Shaping a minibinder against staphylococcal YtkD

Our target was the Staphylococcus nucleoside triphosphatase YtkD: MKFTDSHHQTVVLEFKNHHDEQNGEHVLALPIYNQNLVLTRHKDRGIEFPGGKREINESSQEAVQRELYEETGSTIDALYYIAQYEVQGQSHCFKKDVYVVFVDQIEDKTYYHETYGPILTKSLDTIKDDEKSYLLNDPAILACVERMKELGFYQS

The starting design was a helical minibinder of 90 residues: GIEELLKAAKEAMEEFDNVYDVLKEKSEEKDFEELKESFARLVAAYGILKNAVKNAGEVSKEEKEKLEKQLEEAYEKHSKLLEKEIKKVQ

Modelled complex:
């Protein structure tokens, strides 16, 4: 599937499964806790799904676990590798691995790094447009949310 | 409730097993996309059930642990079946 993001970049999305190679430079979590989506409020961008860049010597699954915990205090019960998308920039292409996450527990932390911590919602539609990060309107990310619903991970 | 989620997980397992049974009898024309999708739906159903069991107030801690172990064994079994079929083609 092909999209154009808010920065006029081509985005190529592929749905994945648990046995595909997980080699993205970035990760994104679609976390679920008690039938709620677990989002975060980024200090600069607004409300979005947790994610970030993979560190040196870190697997993609290790990266999504670390980013989710740092930004929301959430621990992982189970993961499913649902998609990878490639952002085709002018001088650089990068890939992002997308995981559905069943959250085990949400810890109350004193510091969430780049965010204000977790935000639980039953539906993305309840979030005001002026509070949404531009990433919550990204068509590739929204397609991943629809795929998650189609497979039965989450109902809104 | 738990009963509805258990039924959904059993149905997802049956769906996978049915697709697998048809696929394993073919030698040349294997399409793994249906098996992969049935596995994804199985993962979803079991993940929801596992979470519901963990939070159930009327289920003893020992029974929760037993059920969670059974769910993990089912995940592993079906994951290995999928991996085995994929490797036969590669």

The binder's second helix lay across target Y80, F102, L151 and F153, with its lysines reaching target D77 and D104, while its third helix met target H19. Every structure and outcome here was computed, and none was measured at the bench. Mutations always refer to the binder, and each trial was compared with the template, the best design up to that point.

Trial 1. A40S/I48P/I86L seemed, in the prediction, to hurt binding badly. A40 had rested against target Y80 and L151, I48 against target F102 and F153, and I86 against target H19. The variant could not be placed reliably. Proline within the contact helix was a natural suspect, since it disrupts helical hydrogen bonding.

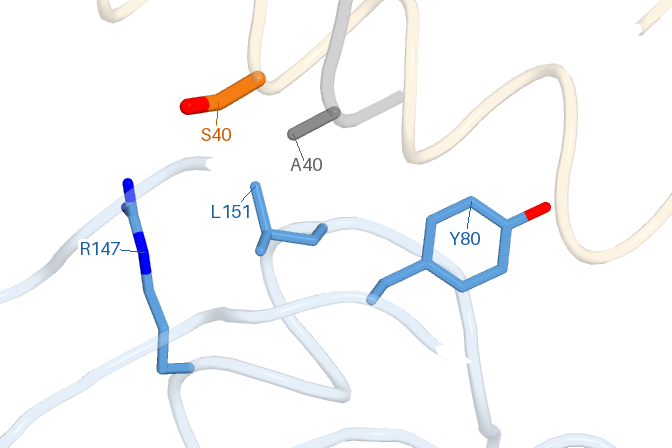
A40S beside target Y80, R147 and L151, with the old side chain gray, the new one orange and target residues blue. Only one of the repeated predictions is pictured each time, with dashes for its possible hydrogen bonds; the text follows the consensus of the predictions, so the two can differ.

Trial 2. Edited by I48E/N51L/L82H, the binder was predicted to bind far less strongly, again without a trustworthy pose. Glutamate at 48 would have brought charge to the target's phenylalanines, and leucine at 51 could offer no side-chain hydrogen bond near target N34 and V103. L82H also altered a contact with target H19.

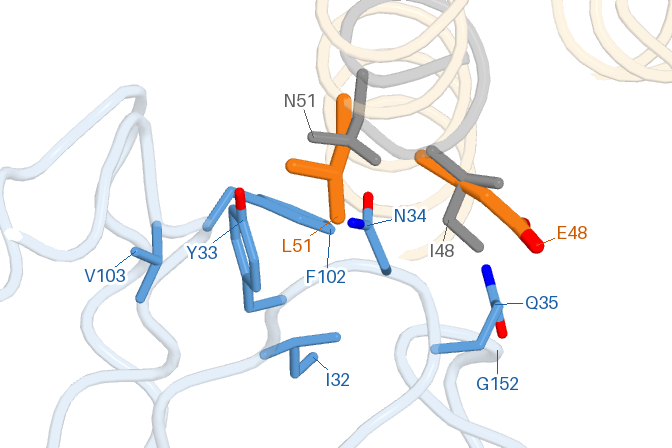
I48E and N51L near target N34, F102 and V103, with the variant laid onto the earlier design's pose.

Trial 3. The N51Q/L67Y variant was a better predicted binder and became the template. N51 had only grazed target N34 and V103. Glutamine, one carbon longer, hydrogen-bonded to the backbone of both and of target I32. Position 67 made no lasting contact either way, so I would read the glutamine's reach as the likelier cause.

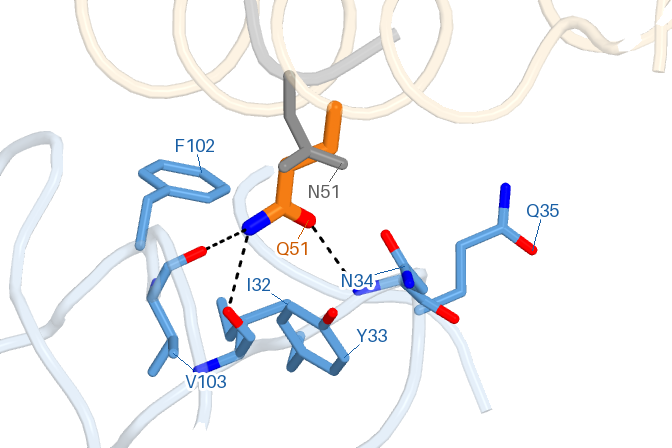
N51Q among target I32, Y33, N34 and V103.

Trial 4. With A44L/I48Y/K50E, the binder was expected to bind less avidly. The larger residues touched more of the target, L44 adding V100 and L151 and Y48 adding I32 and F153, but the pose shifted. Meanwhile, K50's salt bridge to target D77 gave way to two neighboring negative charges. Crowding or repulsion could explain the loss.

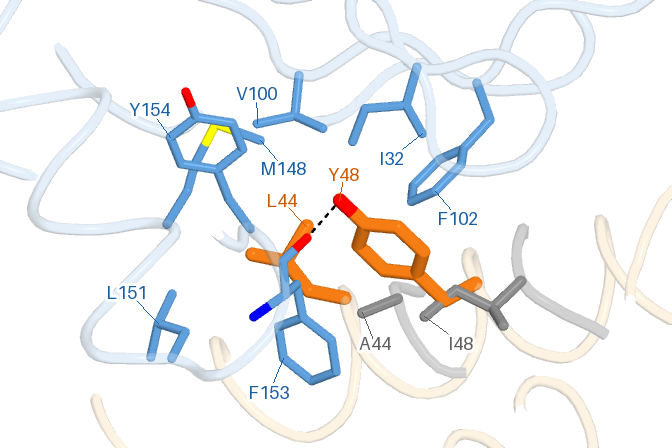
A44L and I48Y near target I32, V100, F102, L151 and F153.

Trial 5. K36Y/V43Y/A44Y appeared to damage predicted binding severely. Y36 scarcely kept the contact with target N17, and Y43 traded target F153 for H18. Y44 reached the backbone of target K16 and Y81, but the binder shifted, losing its I48 contact with target F102. Tyrosine in place of alanine may have demanded too much room.

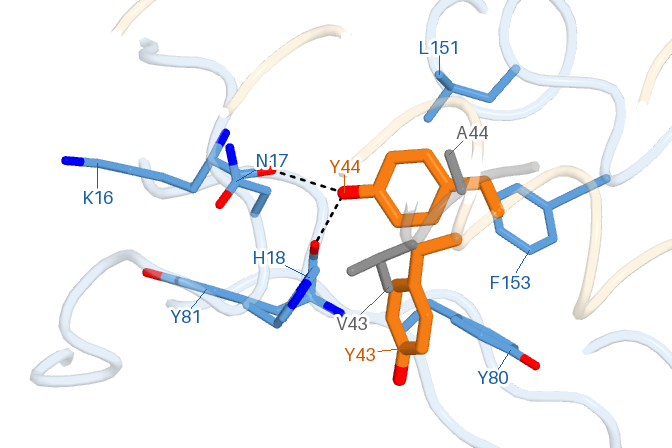
A44Y and V43Y near target H18, Y80, Y81 and F153, with the old binder laid onto the new pose.

Trial 6. Given E37R/K54R, the model had the binder holding on much less strongly. R54 kept the lysine's salt bridges to target D77 and D104. E37 had lightly touched target L151, whereas R37 paired with target E150 but sat close to the positive target R147. That repulsion may have mattered, and binder F39 also left target H19 and Y80.

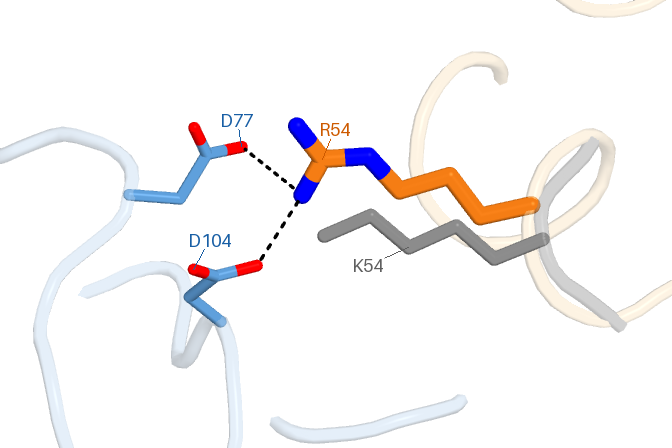
K54R beside target D77 and D104.

Trial 7. K36N/V43F/N55H gave a better binder by prediction, and all three were carried forward. V43 had touched target Y80 and F153, and phenylalanine extended this to A78, L79 and F102, plausibly filling a hydrophobic hollow. N36 stayed against target N17, while H55 replaced a hydrogen bond to target N34 with packing against Y33 and N34.

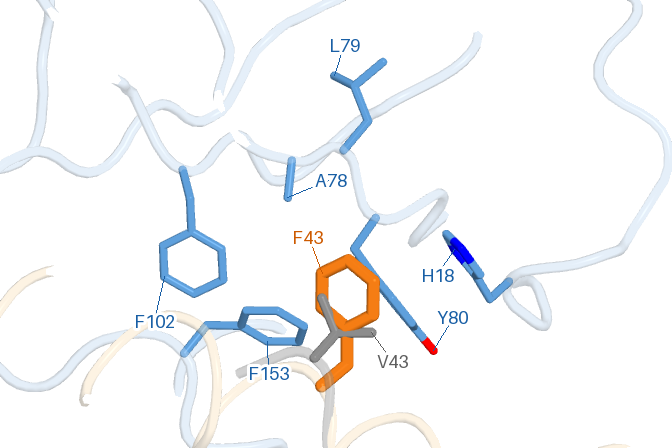
V43F among target A78, L79, Y80, F102 and F153.

Trial 8. The binder with N36Q/F43V/Q51N was expected to bind far less avidly. Valine gave up target A78, L79 and F102, and asparagine lost target Y33 and the I32 backbone. Q36 gained a hydrogen bond to target N17, evidently too little compensation. This supported the longer residues at 43 and 51 without separating their contributions.

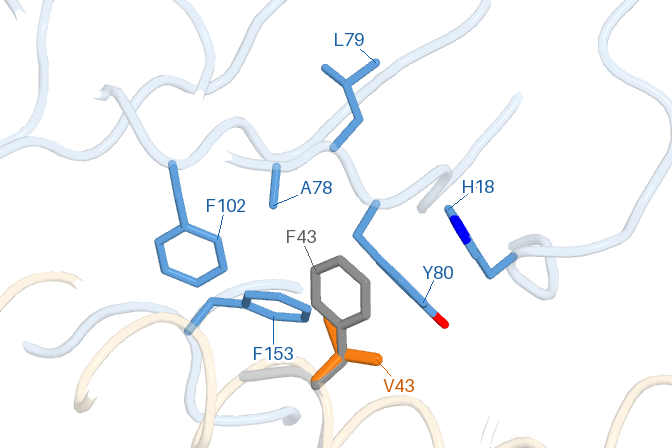
F43V near target A78, L79, Y80, F102 and F153.

Trial 9. A44V/I48M/E83Q seemed very harmful to modelled binding. Q83 preserved the hydrogen bond to target H19, and V44 added target L151 to alanine's contacts with G152 and F153. M48, however, only brushed target F102 and F153, where isoleucine had sat firmly. Perhaps valine held the helix away, or flexible methionine fitted poorly.

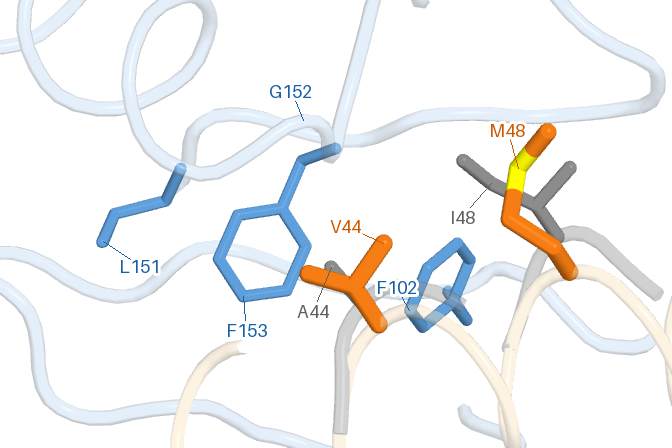
A44V and I48M beside target F102, L151, G152 and F153.

Trial 10. After A40W/K54Y, predicted binding was much weaker. Tryptophan spread beyond target Y80 and L151 to N17, H18, I82 and F153, yet binder F43 lost target A78. Y54 forfeited lysine's salt bridge and backbone hydrogen bond to target D104. Notice that a wider footprint at one position did not make a better interface.

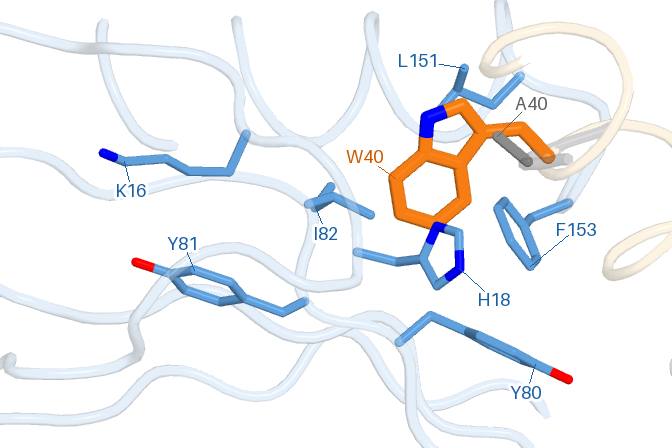
A40W among target H18, Y80, I82, L151 and F153.

Trial 11. The E37A/Q51M/E83M variant was a far worse binder in the model. Methionine approximates glutamine's length but lacks its amide, and M51 abandoned the backbone of target I32, N34 and V103 to lie against D77. M83 lost a hydrogen bond to target H19, while position 37 still just grazed target L151. Length alone apparently did not suffice at 51.

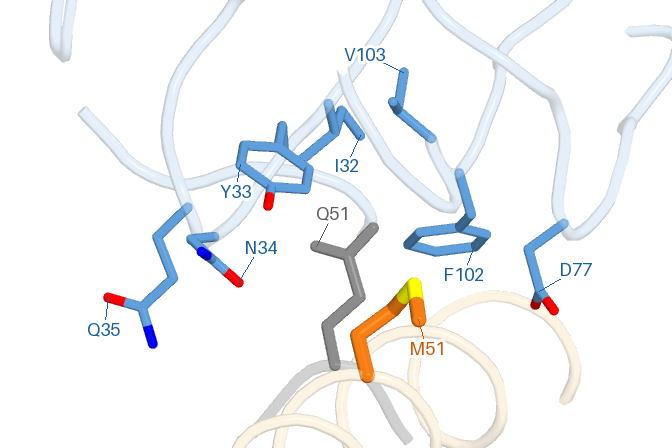
Q51M near target I32, N34, D77 and V103.

Trial 12. With E37Q/A44L/K54E, the binder was expected to bind much less avidly, and no dependable pose emerged. Besides neutralizing position 37, this put bulk where alanine had met target G152 and F153, and an acid where lysine had paired with target D104. Either could have unseated the helix.

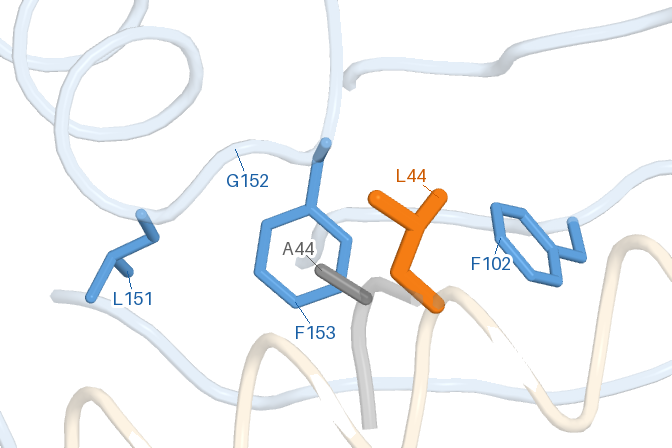
A44L beside target F102, L151, G152 and F153.

Trial 13. A40E/F43A/K50R looked highly detrimental to computed binding. Of phenylalanine's partners, A43 retained only target Y80, presumably leaving the hollow empty. E40 lost target Y80, touched N17 and brought charge beside hydrophobic L151. R50 kept the salt bridge to target D77, making it the least obvious culprit.

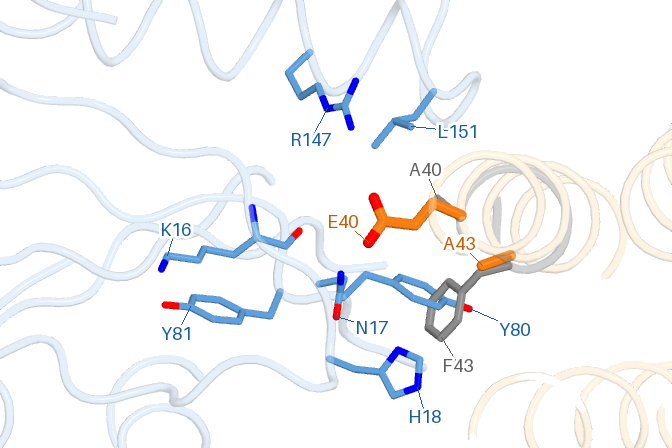
F43A and A40E near target N17, Y80, R147 and L151.

Trial 14. Edited by R41V/Y46H/I48V, the binder was predicted to bind more strongly, and this became the template. V48 maintained contact with target F102 and F153, V41 lost arginine's hydrogen bond to the target E150 backbone, and position 46 stayed without a steady partner. Elsewhere, binder F16, D17 and Y20 took over target H19 from binder E83. The mutated residues' own contacts did not explain the gain.

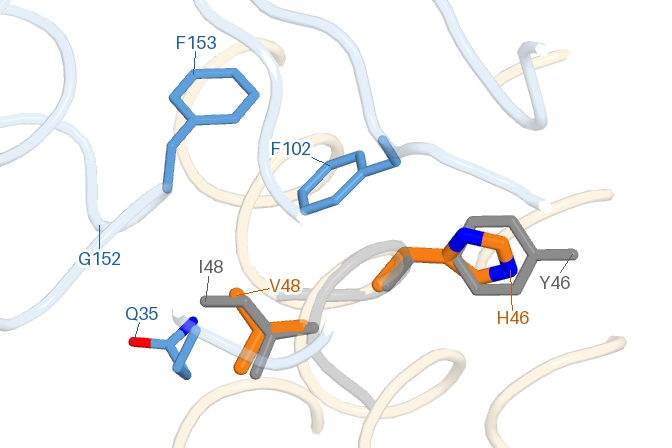
I48V and Y46H, shown with target Q35, F102, G152 and F153.

Trial 15. The E33L/A44R variant was a poorer predicted binder. Position 33 had no stable contact before or after. R44 kept target G152 and F153 and added a hydrogen bond to the target L151 backbone. But binder E37 lost its salt bridge to target R147, and binder A40 left target L151, suggesting that bulk at 44 disturbed the helix's seating.

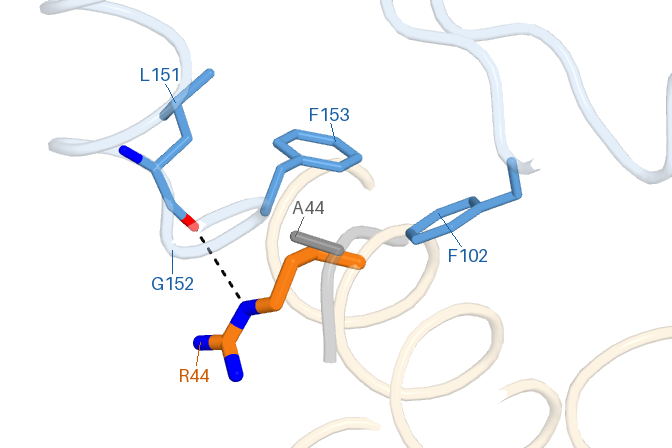
A44R beside target L151, G152 and F153.

Trial 16. The binder carrying D17S/Y20W/Q51N was expected to bind less avidly. S17 still hydrogen-bonded to target H19, and W20 still leaned against it. N51, however, kept only target F102, losing Y33 and the backbone hydrogen bonds, and the pose shifted. Once more, asparagine seemed too short for this site.

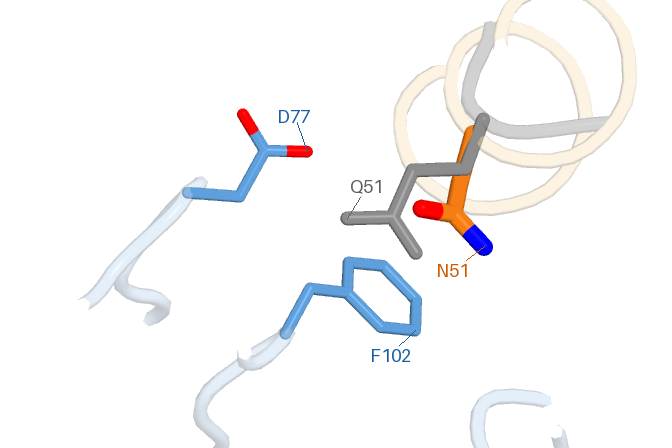
Q51N near target D77 and F102, with the old binder laid onto the new pose.

The best design overall came from trial 14 and carried K36N/R41V/V43F/Y46H/I48V/N51Q/N55H/L67Y. Its interface was confidently modelled, and its predicted binding was far better than at the start.

Its sequence was: GIEELLKAAKEAMEEFDNVYDVLKEKSEEKDFEELNESFAVLFAAHGVLKQAVKHAGEVSKEEKEKYEKQLEEAYEKHSKLLEKEIKKVQ

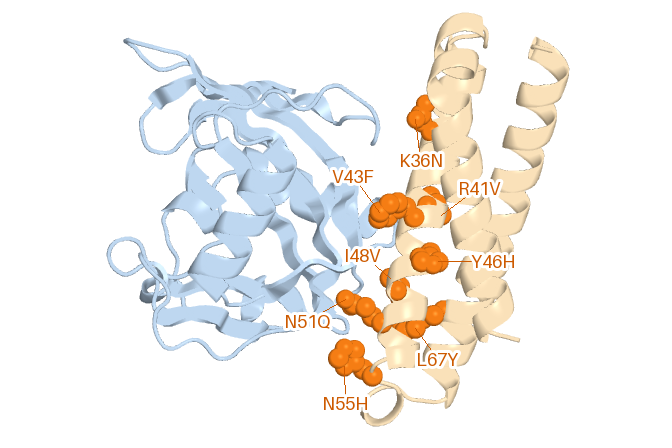
The final complex, with the target pale blue, the binder pale orange and side chains that differ from the start as orange spheres.

So what did this target want? Mutations always came in groups, so these preferences are inferences. At the center, the predictions favored phenylalanine at binder 43, against target A78, L79, Y80, F102 and F153, with alanines at 40 and 44 letting the helix lie close. At 48 they favored a compact, branched hydrophobic residue, valine or isoleucine, against target F102 and F153. At 51 they favored glutamine, both long and polar enough to bond with the backbone of target I32, N34 and V103.

Around that center, the predictions favored lysines at binder 50 and 54 facing target D77 and D104, and glutamate at 37 facing target R147. Binder F39 and the first helix covered target H19. They disfavored enlarging 40 or 44, shrinking 43, shortening 51 or removing its amide, putting proline or charge at 48, and setting like charges face to face.